The target is a monoacylglycerol lipase from Leptospira, a member of an enzyme class that hydrolyses monoacylglycerols to glycerol and fatty acids.

Target sequence: MNFSQMKFFSLCKGSFAFITRFAMSWINSYNLKDDTFAGSGGSKIFYRTYQPKEGRKGNRVIVVQHGIGEHSGRYEFLVEALSGTGTAFYLIDSQGHGRSEGKRGAIDSFSDFLFDLDQLISIAKEKEKVPKVTLLGHSMGAAISTFYAEEGTNQGNLNALMISALPIRVKTDLVMKVKKGIAPLMSDLLPNLTLPTGLNIHFLSHDKSVVEAYRKDPLVHGMASAYLGNMLLNSEEPILANAGKIKIPIYIFHGKEDQIADYTGSEAFFEVVGSTDKSMKIYEGLYHETMNERIEDRTKVLTDLKKWFESHSN

The binder is a minibinder of 70 residues, with this starting sequence: MDDDDDKKKRKKKKKKALDELYDKFQDIVLEVLIENDDDDDDDDDDDEKEELKKFYKEFTGLFKERLKEL

Structure prediction before any mutation:
């Protein structure tokens, strides 16, 4: 092989495409489908599905609820980690996020998130012919999923609940003290005013490629309405007060170095959650998105999650 | 005629409430700064004060834009 042939082979997408196709071999184990439904107030709500080509096993259906400013497209490492397990995925873009309608980062009522999530869970149960699904929520999605499970009879739709980086305690600096002080009044007077969240994206992950992909993603935003911000900043008391109502199996995980959501919030929730089958993993040295950390770290996080999920989803 | 007068009164009342919100924001900023002065000084305190200054300017600008849209 002469130098020109090596350069051509190295620069030609043929070789890169083969490596990319091999590295993306997990996606070929799924049938992918995007769809929408009419959410609360008539908003068009987008979701995507991953259907295992080998056939779904048992009750292995995961519904994924994303965090603030992001969307369902950022969960590929999770979907990859569970390839070959016979698991179907249903991933929502919440109102005001991703490909779903609504003002970016705004919601008229927090119950609209719960309604939309319940609609997707119902769709998943019908399409998969299962009585219950597993719900995974990350960050804001962890709060939404926890409120969902605490309300009424909603947890009856769930095999299990998986909670990533529950954001009921936030790092308190001078800016955050001011934000917490004005949030109730802002919510009352200007509920739909959207403001920058101030989220430091460098604390999402130690993986610089993850942070760069987040920064470049046109479907990502950094906004929250005063109403939504207030609901999240004051979520500790209502979540903890009602945690005893949750009786289903629960898996709680959090990065110990999370600078966005303090991991002690997850510890406080674990202490009082009413489930007899409850597990918690606090990951030393990891930031906010443990499932999207550097490959060595996310491999451990996702292996632990896979083991727990498989033992609760026959 | 009554509809125009009612809308004018509601707009004036909303502006007054928003002005009181801004006054409360300024009070909270002052209270937070006073509480922070009780701590031992280090470089982290200076960085936090600079971030608060940036936030104050951003909030004030955004708030004034929203008042104009009313």

The site is a largely helical, hydrophobic stretch of the target running from D173 to L195. At one end lie L174, V175 and V178, among the charged D173, K177 and K179. G181 and I182 occupy the middle, followed by L185, M186 and L189, the loop residues L190 and L193, and the strand residue L195. The binder meets this surface with two helices, the first contributing residues from A17 to N36 and the second from E48 onward.

All structures here are computed, and every effect described rests on how a structure prediction model rates the interface, not on measurement. Each candidate carries one mutation and is compared with the parent sequence, meaning the best design up to that point.

## Candidate 1: V32Q

In the binder's first helix, V32 rests against target residues L174, K177 and V178. The mutation V32Q replaces it with a longer, polar side chain. Predicted affinity is essentially unchanged, and the parent sequence is retained.

Q32 keeps only the contact with K177. Elsewhere, binder L18 and R66 gain contacts with target L189 and L190 respectively, while binder K24 loses L185 and I28 loses I182. These shifts may offset one another, or the valine may contribute little to begin with.

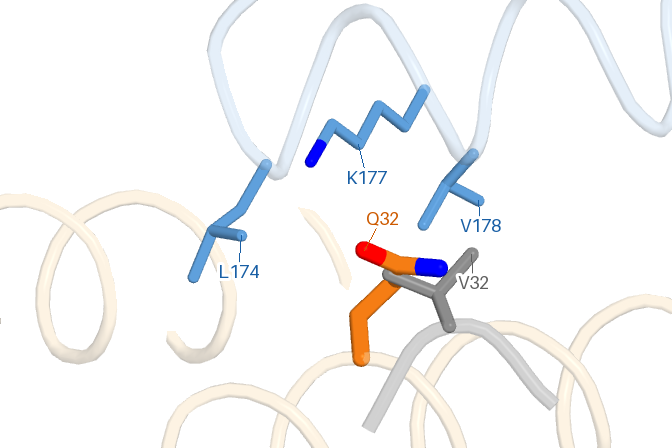
V32Q beside target L174, K177 and V178, with the old side chain in gray, the new one in orange and the target's residues in blue. Only one of the repeated predictions is pictured each time, with dashes for its possible hydrogen bonds; the text goes by what most predictions agree on, which may be fewer bonds.

## Candidate 2: F25L

The ring of binder F25, in the first helix, lies against target V178 and I182. F25L substitutes a smaller side chain that is still hydrophobic. The modelled interface deteriorates, so phenylalanine stays.

L25 touches I182 but no longer reaches V178. Hydrophobic character alone appears insufficient at this position, where the breadth of the ring probably serves to bridge two successive turns of the target helix.

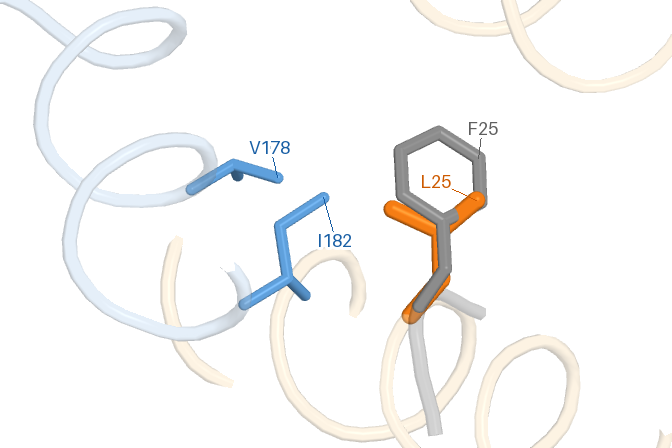
F25L with target residues V178 and I182.

## Candidate 3: L62F

On the second helix, binder L62 contacts target L195, and L62F places an aromatic ring there. By the model, this candidate is about as likely to bind as the parent sequence, and it is not carried forward.

F62 touches both L195 and its neighbour P196. Target I182 meanwhile changes partners, gaining binder L21 and K24 and losing F25 and F59. The larger side chain seems to redistribute the packing without a net benefit.

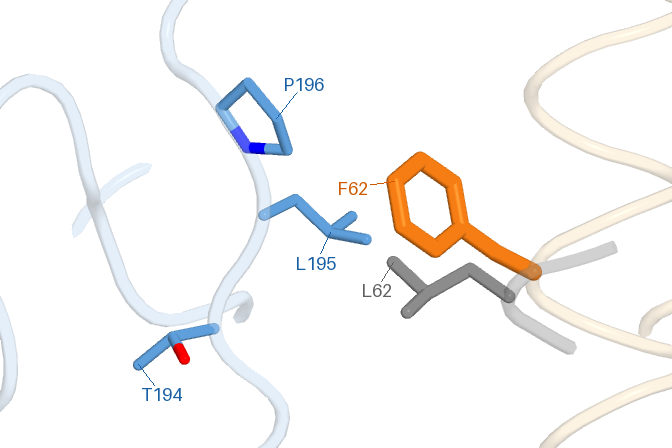
L62F with target residues T194, L195 and P196.

## Candidate 4: L21V

Binder L21 projects from the first helix toward target L185, M186 and L189. The mutation L21V shortens it to a β-branched side chain. Predicted affinity rises, and this candidate becomes the parent sequence.

V21 keeps the leucine's partners and adds I182 and L190. Its neighbours in the binder also gain, as A17 reaches target L190, E20 reaches L189 and K24 reaches I182, although F59 loses I182. A plausible reading is that the smaller residue lets the first helix settle closer to the target, so that removing bulk widens the area of contact.

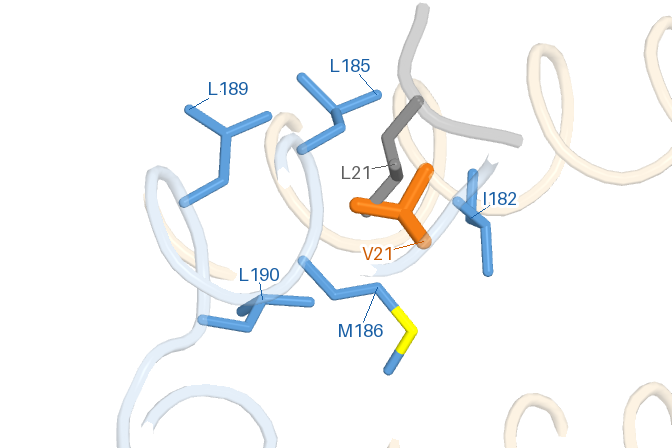
L21V among target I182, L185, M186, L189 and L190.

## Candidate 5: F25S

F25S exchanges the binder ring that spans target V178 and I182 for a small hydroxyl-bearing side chain. The model makes this candidate far less likely to bind, and it is set aside.

S25 touches only I182. Several recently acquired contacts also disappear: binder V21 loses I182 and L190, and K24 loses I182. Binder N36 gains a hydrogen bond to target K177, while binder E48 comes close to the like-charged target D173. Both leucine and serine give up V178, and the heavier penalty for serine probably reflects the further loss of nonpolar bulk at the centre of the interface.

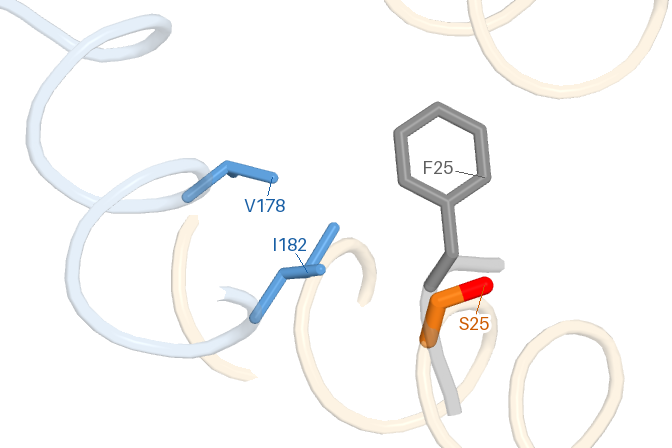
F25S with target residues V178 and I182.

## Candidate 6: N36E

At the edge of the interface, N36 of the binder's first helix touches target L174. N36E lengthens the side chain and gives it a negative charge. The modelled interface neither improves nor deteriorates appreciably, and the parent sequence stands.

E36 still lies against L174 and forms no salt bridge with the nearby target K177. The contact probably depends on side-chain carbons that either residue can supply.

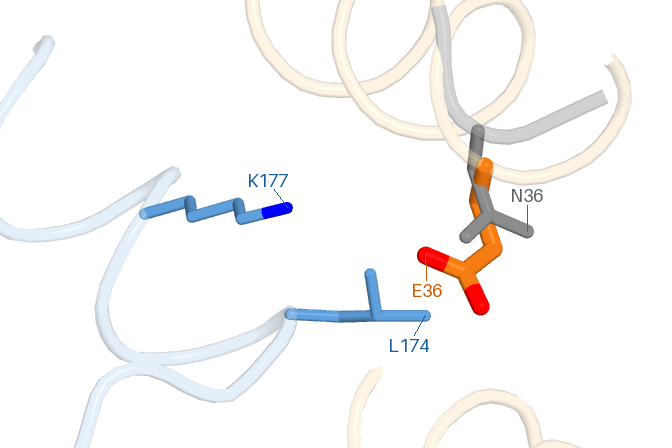
N36E near target L174 and K177.

## Candidate 7: I28M

Binder I28, in the first helix, covers target V178, G181 and I182. I28M makes this side chain unbranched and more flexible. Predicted affinity holds about level, so isoleucine is kept.

M28 covers the same residues. Target I182 regains binder F59 but loses V21 and K24. The surface over G181, which has no side chain, appears to accept more than one shape.

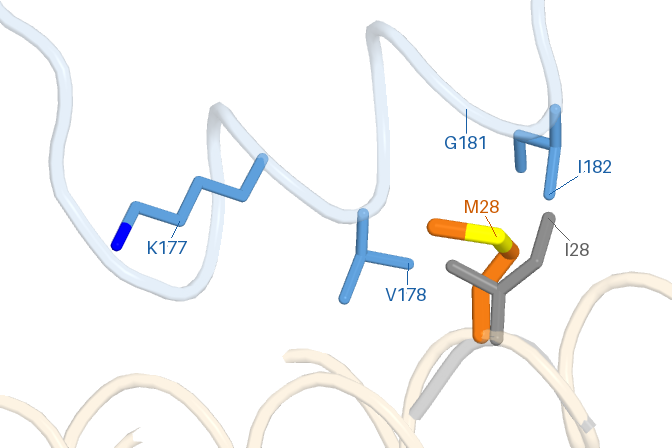
I28M with target K177, V178, G181 and I182.

## Candidate 8: R66E

In the second helix, binder R66 lies against target L193 and makes a hydrogen bond to the backbone of T194. R66E reverses its charge. The modelled interface improves, and the parent sequence now carries both L21V and R66E.

E66 keeps the L193 contact and loses the hydrogen bond, so the contacts do not explain the gain. Altered electrostatics, perhaps involving the binder's own lysine-rich segment, is one untested possibility.

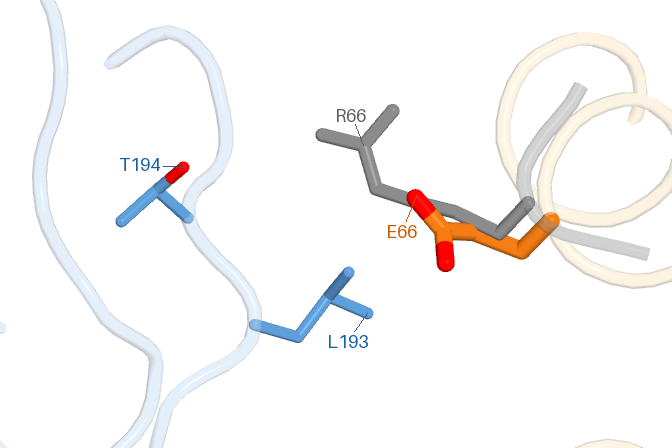
R66E beside target L193 and T194.

## Candidate 9: E51D

Binder E51, in the second helix, only grazes target V175. E51D preserves the charge on a shorter side chain. There is no appreciable change in predicted affinity, and the mutation is not adopted.

D51 sits near target D173, a pairing of like charges that would ordinarily be unfavorable. Its lack of effect suggests a peripheral position where any repulsion is weak.

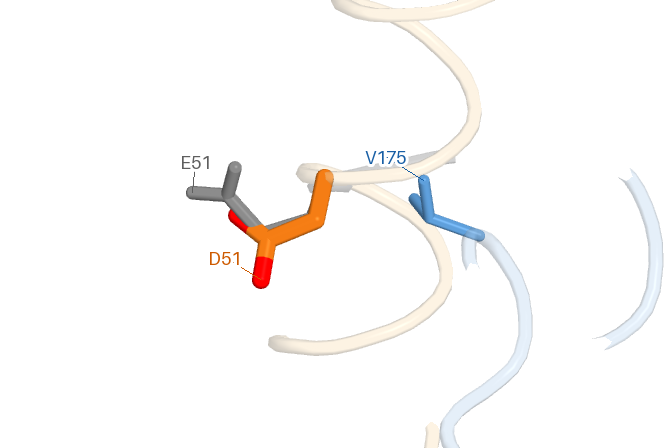
E51D with target residue V175.

## Candidate 10: E48W

Binder E48, early in the second helix, contacts target D173 and L174. E48W replaces the acid with a large indole ring. Predicted affinity falls sharply, and the parent sequence is unchanged.

W48 touches L174 but not D173. Binder L52 loses its own contact with L174, while F55 gains one with target V178. The indole may disturb the packing at this end of the helix, though these modest shifts do not fully account for so large a loss. Removing an acid that neighbours a target acid is evidently no guarantee of improvement.

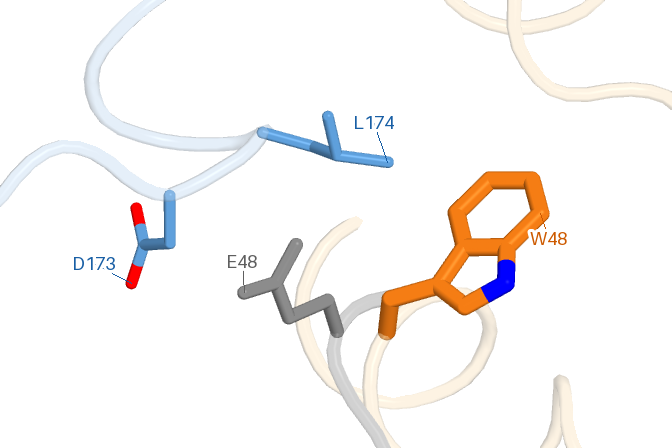
E48W beside target D173 and L174.

## Candidate 11: N36R

N36R puts a long, positively charged side chain in place of the binder asparagine that touches target L174. The candidate is, by the model, about as likely to bind as before, and asparagine remains.

R36 keeps the same contact. Since neutral, acidic and basic residues fare alike here, charge at position 36 appears to matter little.

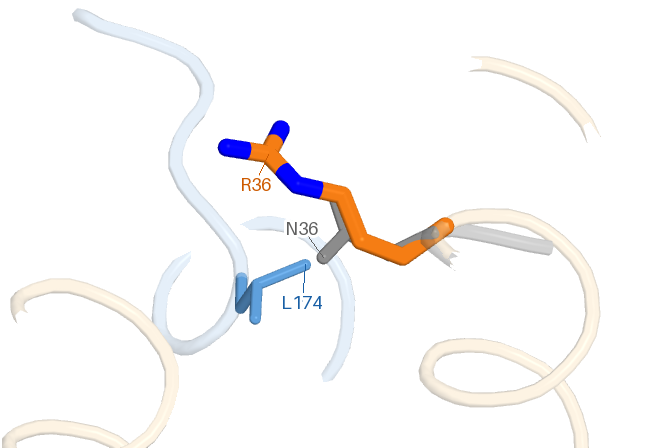
N36R with target residue L174.

## Candidate 12: V21Y

Binder V21 is surrounded by target I182, L185, M186, L189 and L190. V21Y introduces a phenolic ring among them. The modelled interface deteriorates severely, and valine is retained.

The model cannot place this binder on the target with confidence, so no contacts can be assigned to Y21. The likeliest inference is that tyrosine is too large for the space, which agrees with the earlier preference for valine over leucine.

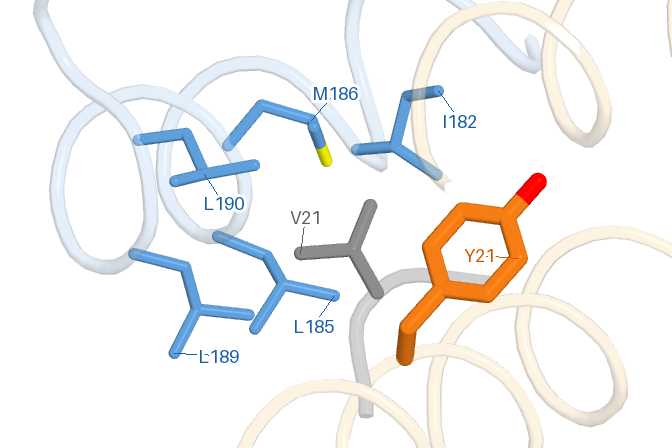
V21Y with target I182, L185, M186, L189 and L190.

## Candidate 13: E66D

Binder E66 rests on target L193, and E66D shortens it by one methylene group without altering its charge. The model finds this candidate less likely to bind, so glutamate stays.

D66 makes only marginal contact with L193. Binder F63 also loses target M186, although E58 gains P196. Negative charge alone therefore seems not to account for the advantage of glutamate. Arginine reaches L193 and aspartate carries the charge, but of the three only glutamate does both.

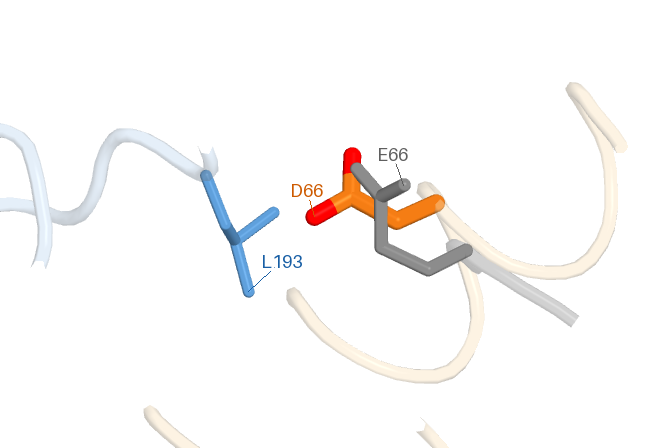
E66D with target residue L193.

## Candidate 14: I28T

I28T places a smaller, partly polar residue where the binder's isoleucine covers target V178, G181 and I182. Predicted affinity stays much the same, and the parent sequence is kept.

T28 retains V178 and I182 but loses G181. As with methionine, target I182 gains binder F59 and loses V21 and K24. The G181 contact appears dispensable, at least while position 28 still meets the two flanking hydrophobic residues.

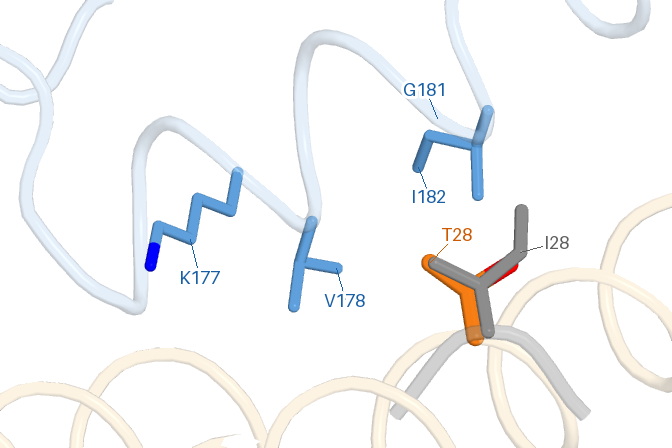
I28T with target K177, V178, G181 and I182.

## Candidate 15: E20D

In the first helix, binder E20 lies against target L189. E20D shortens this acidic side chain. The modelled interface is comparable to that of the parent sequence, which stays in place.

D20 only brushes L185 and L189, and binder F59 gains a contact with target L195. The same shortening that is costly at position 66 is tolerated here, suggesting that the contact made by E20 is minor or readily compensated.

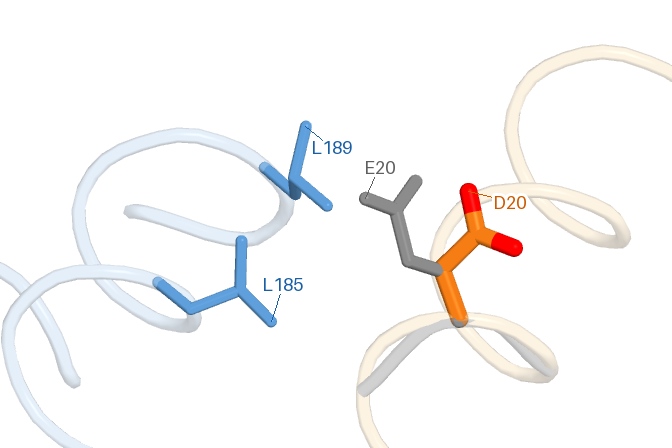
E20D near target L185 and L189.

## The resulting design and the preferences of the site

The best design is candidate 8, which combines L21V and R66E. Its modelled interface is confident, and its predicted affinity is far above that of the starting design.

Final sequence: MDDDDDKKKRKKKKKKALDEVYDKFQDIVLEVLIENDDDDDDDDDDDEKEELKKFYKEFTGLFKEELKEL

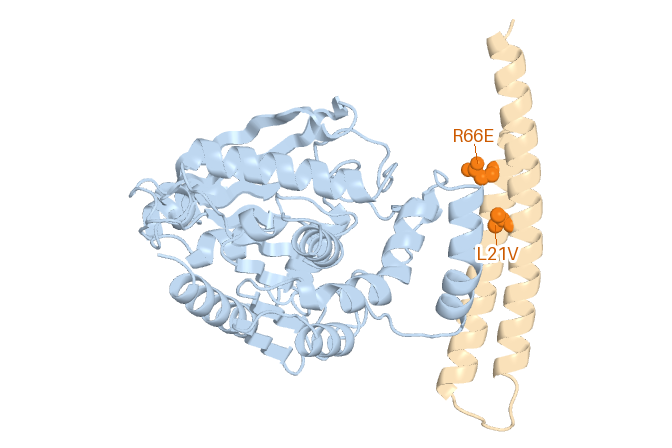
The final complex, with the target in pale blue, the binder in pale orange and the mutated side chains V21 and E66 as orange spheres.

The predictions favor a binder that covers the target's hydrophobic stretch with nonpolar side chains of well-matched size. In the first helix, position 21 does best with a compact valine among target I182, L185, M186, L189 and L190, and position 25 with a phenylalanine spanning V178 and I182. In the second helix, they favor glutamate at position 66, long enough to reach target L193, and glutamate over tryptophan at position 48, beside D173 and L174. Binder A17, L18, V29, L52, F55, F59 and F63 add to the modelled hydrophobic face, although no candidate tests them.

Binder positions 20, 28, 32, 36, 51 and 62 accept the substitutions tried with little change in predicted affinity. The changes to avoid, by the model, are a large aromatic residue at 21 or 48, a smaller residue at 25, and a shorter acid or a return to arginine at 66.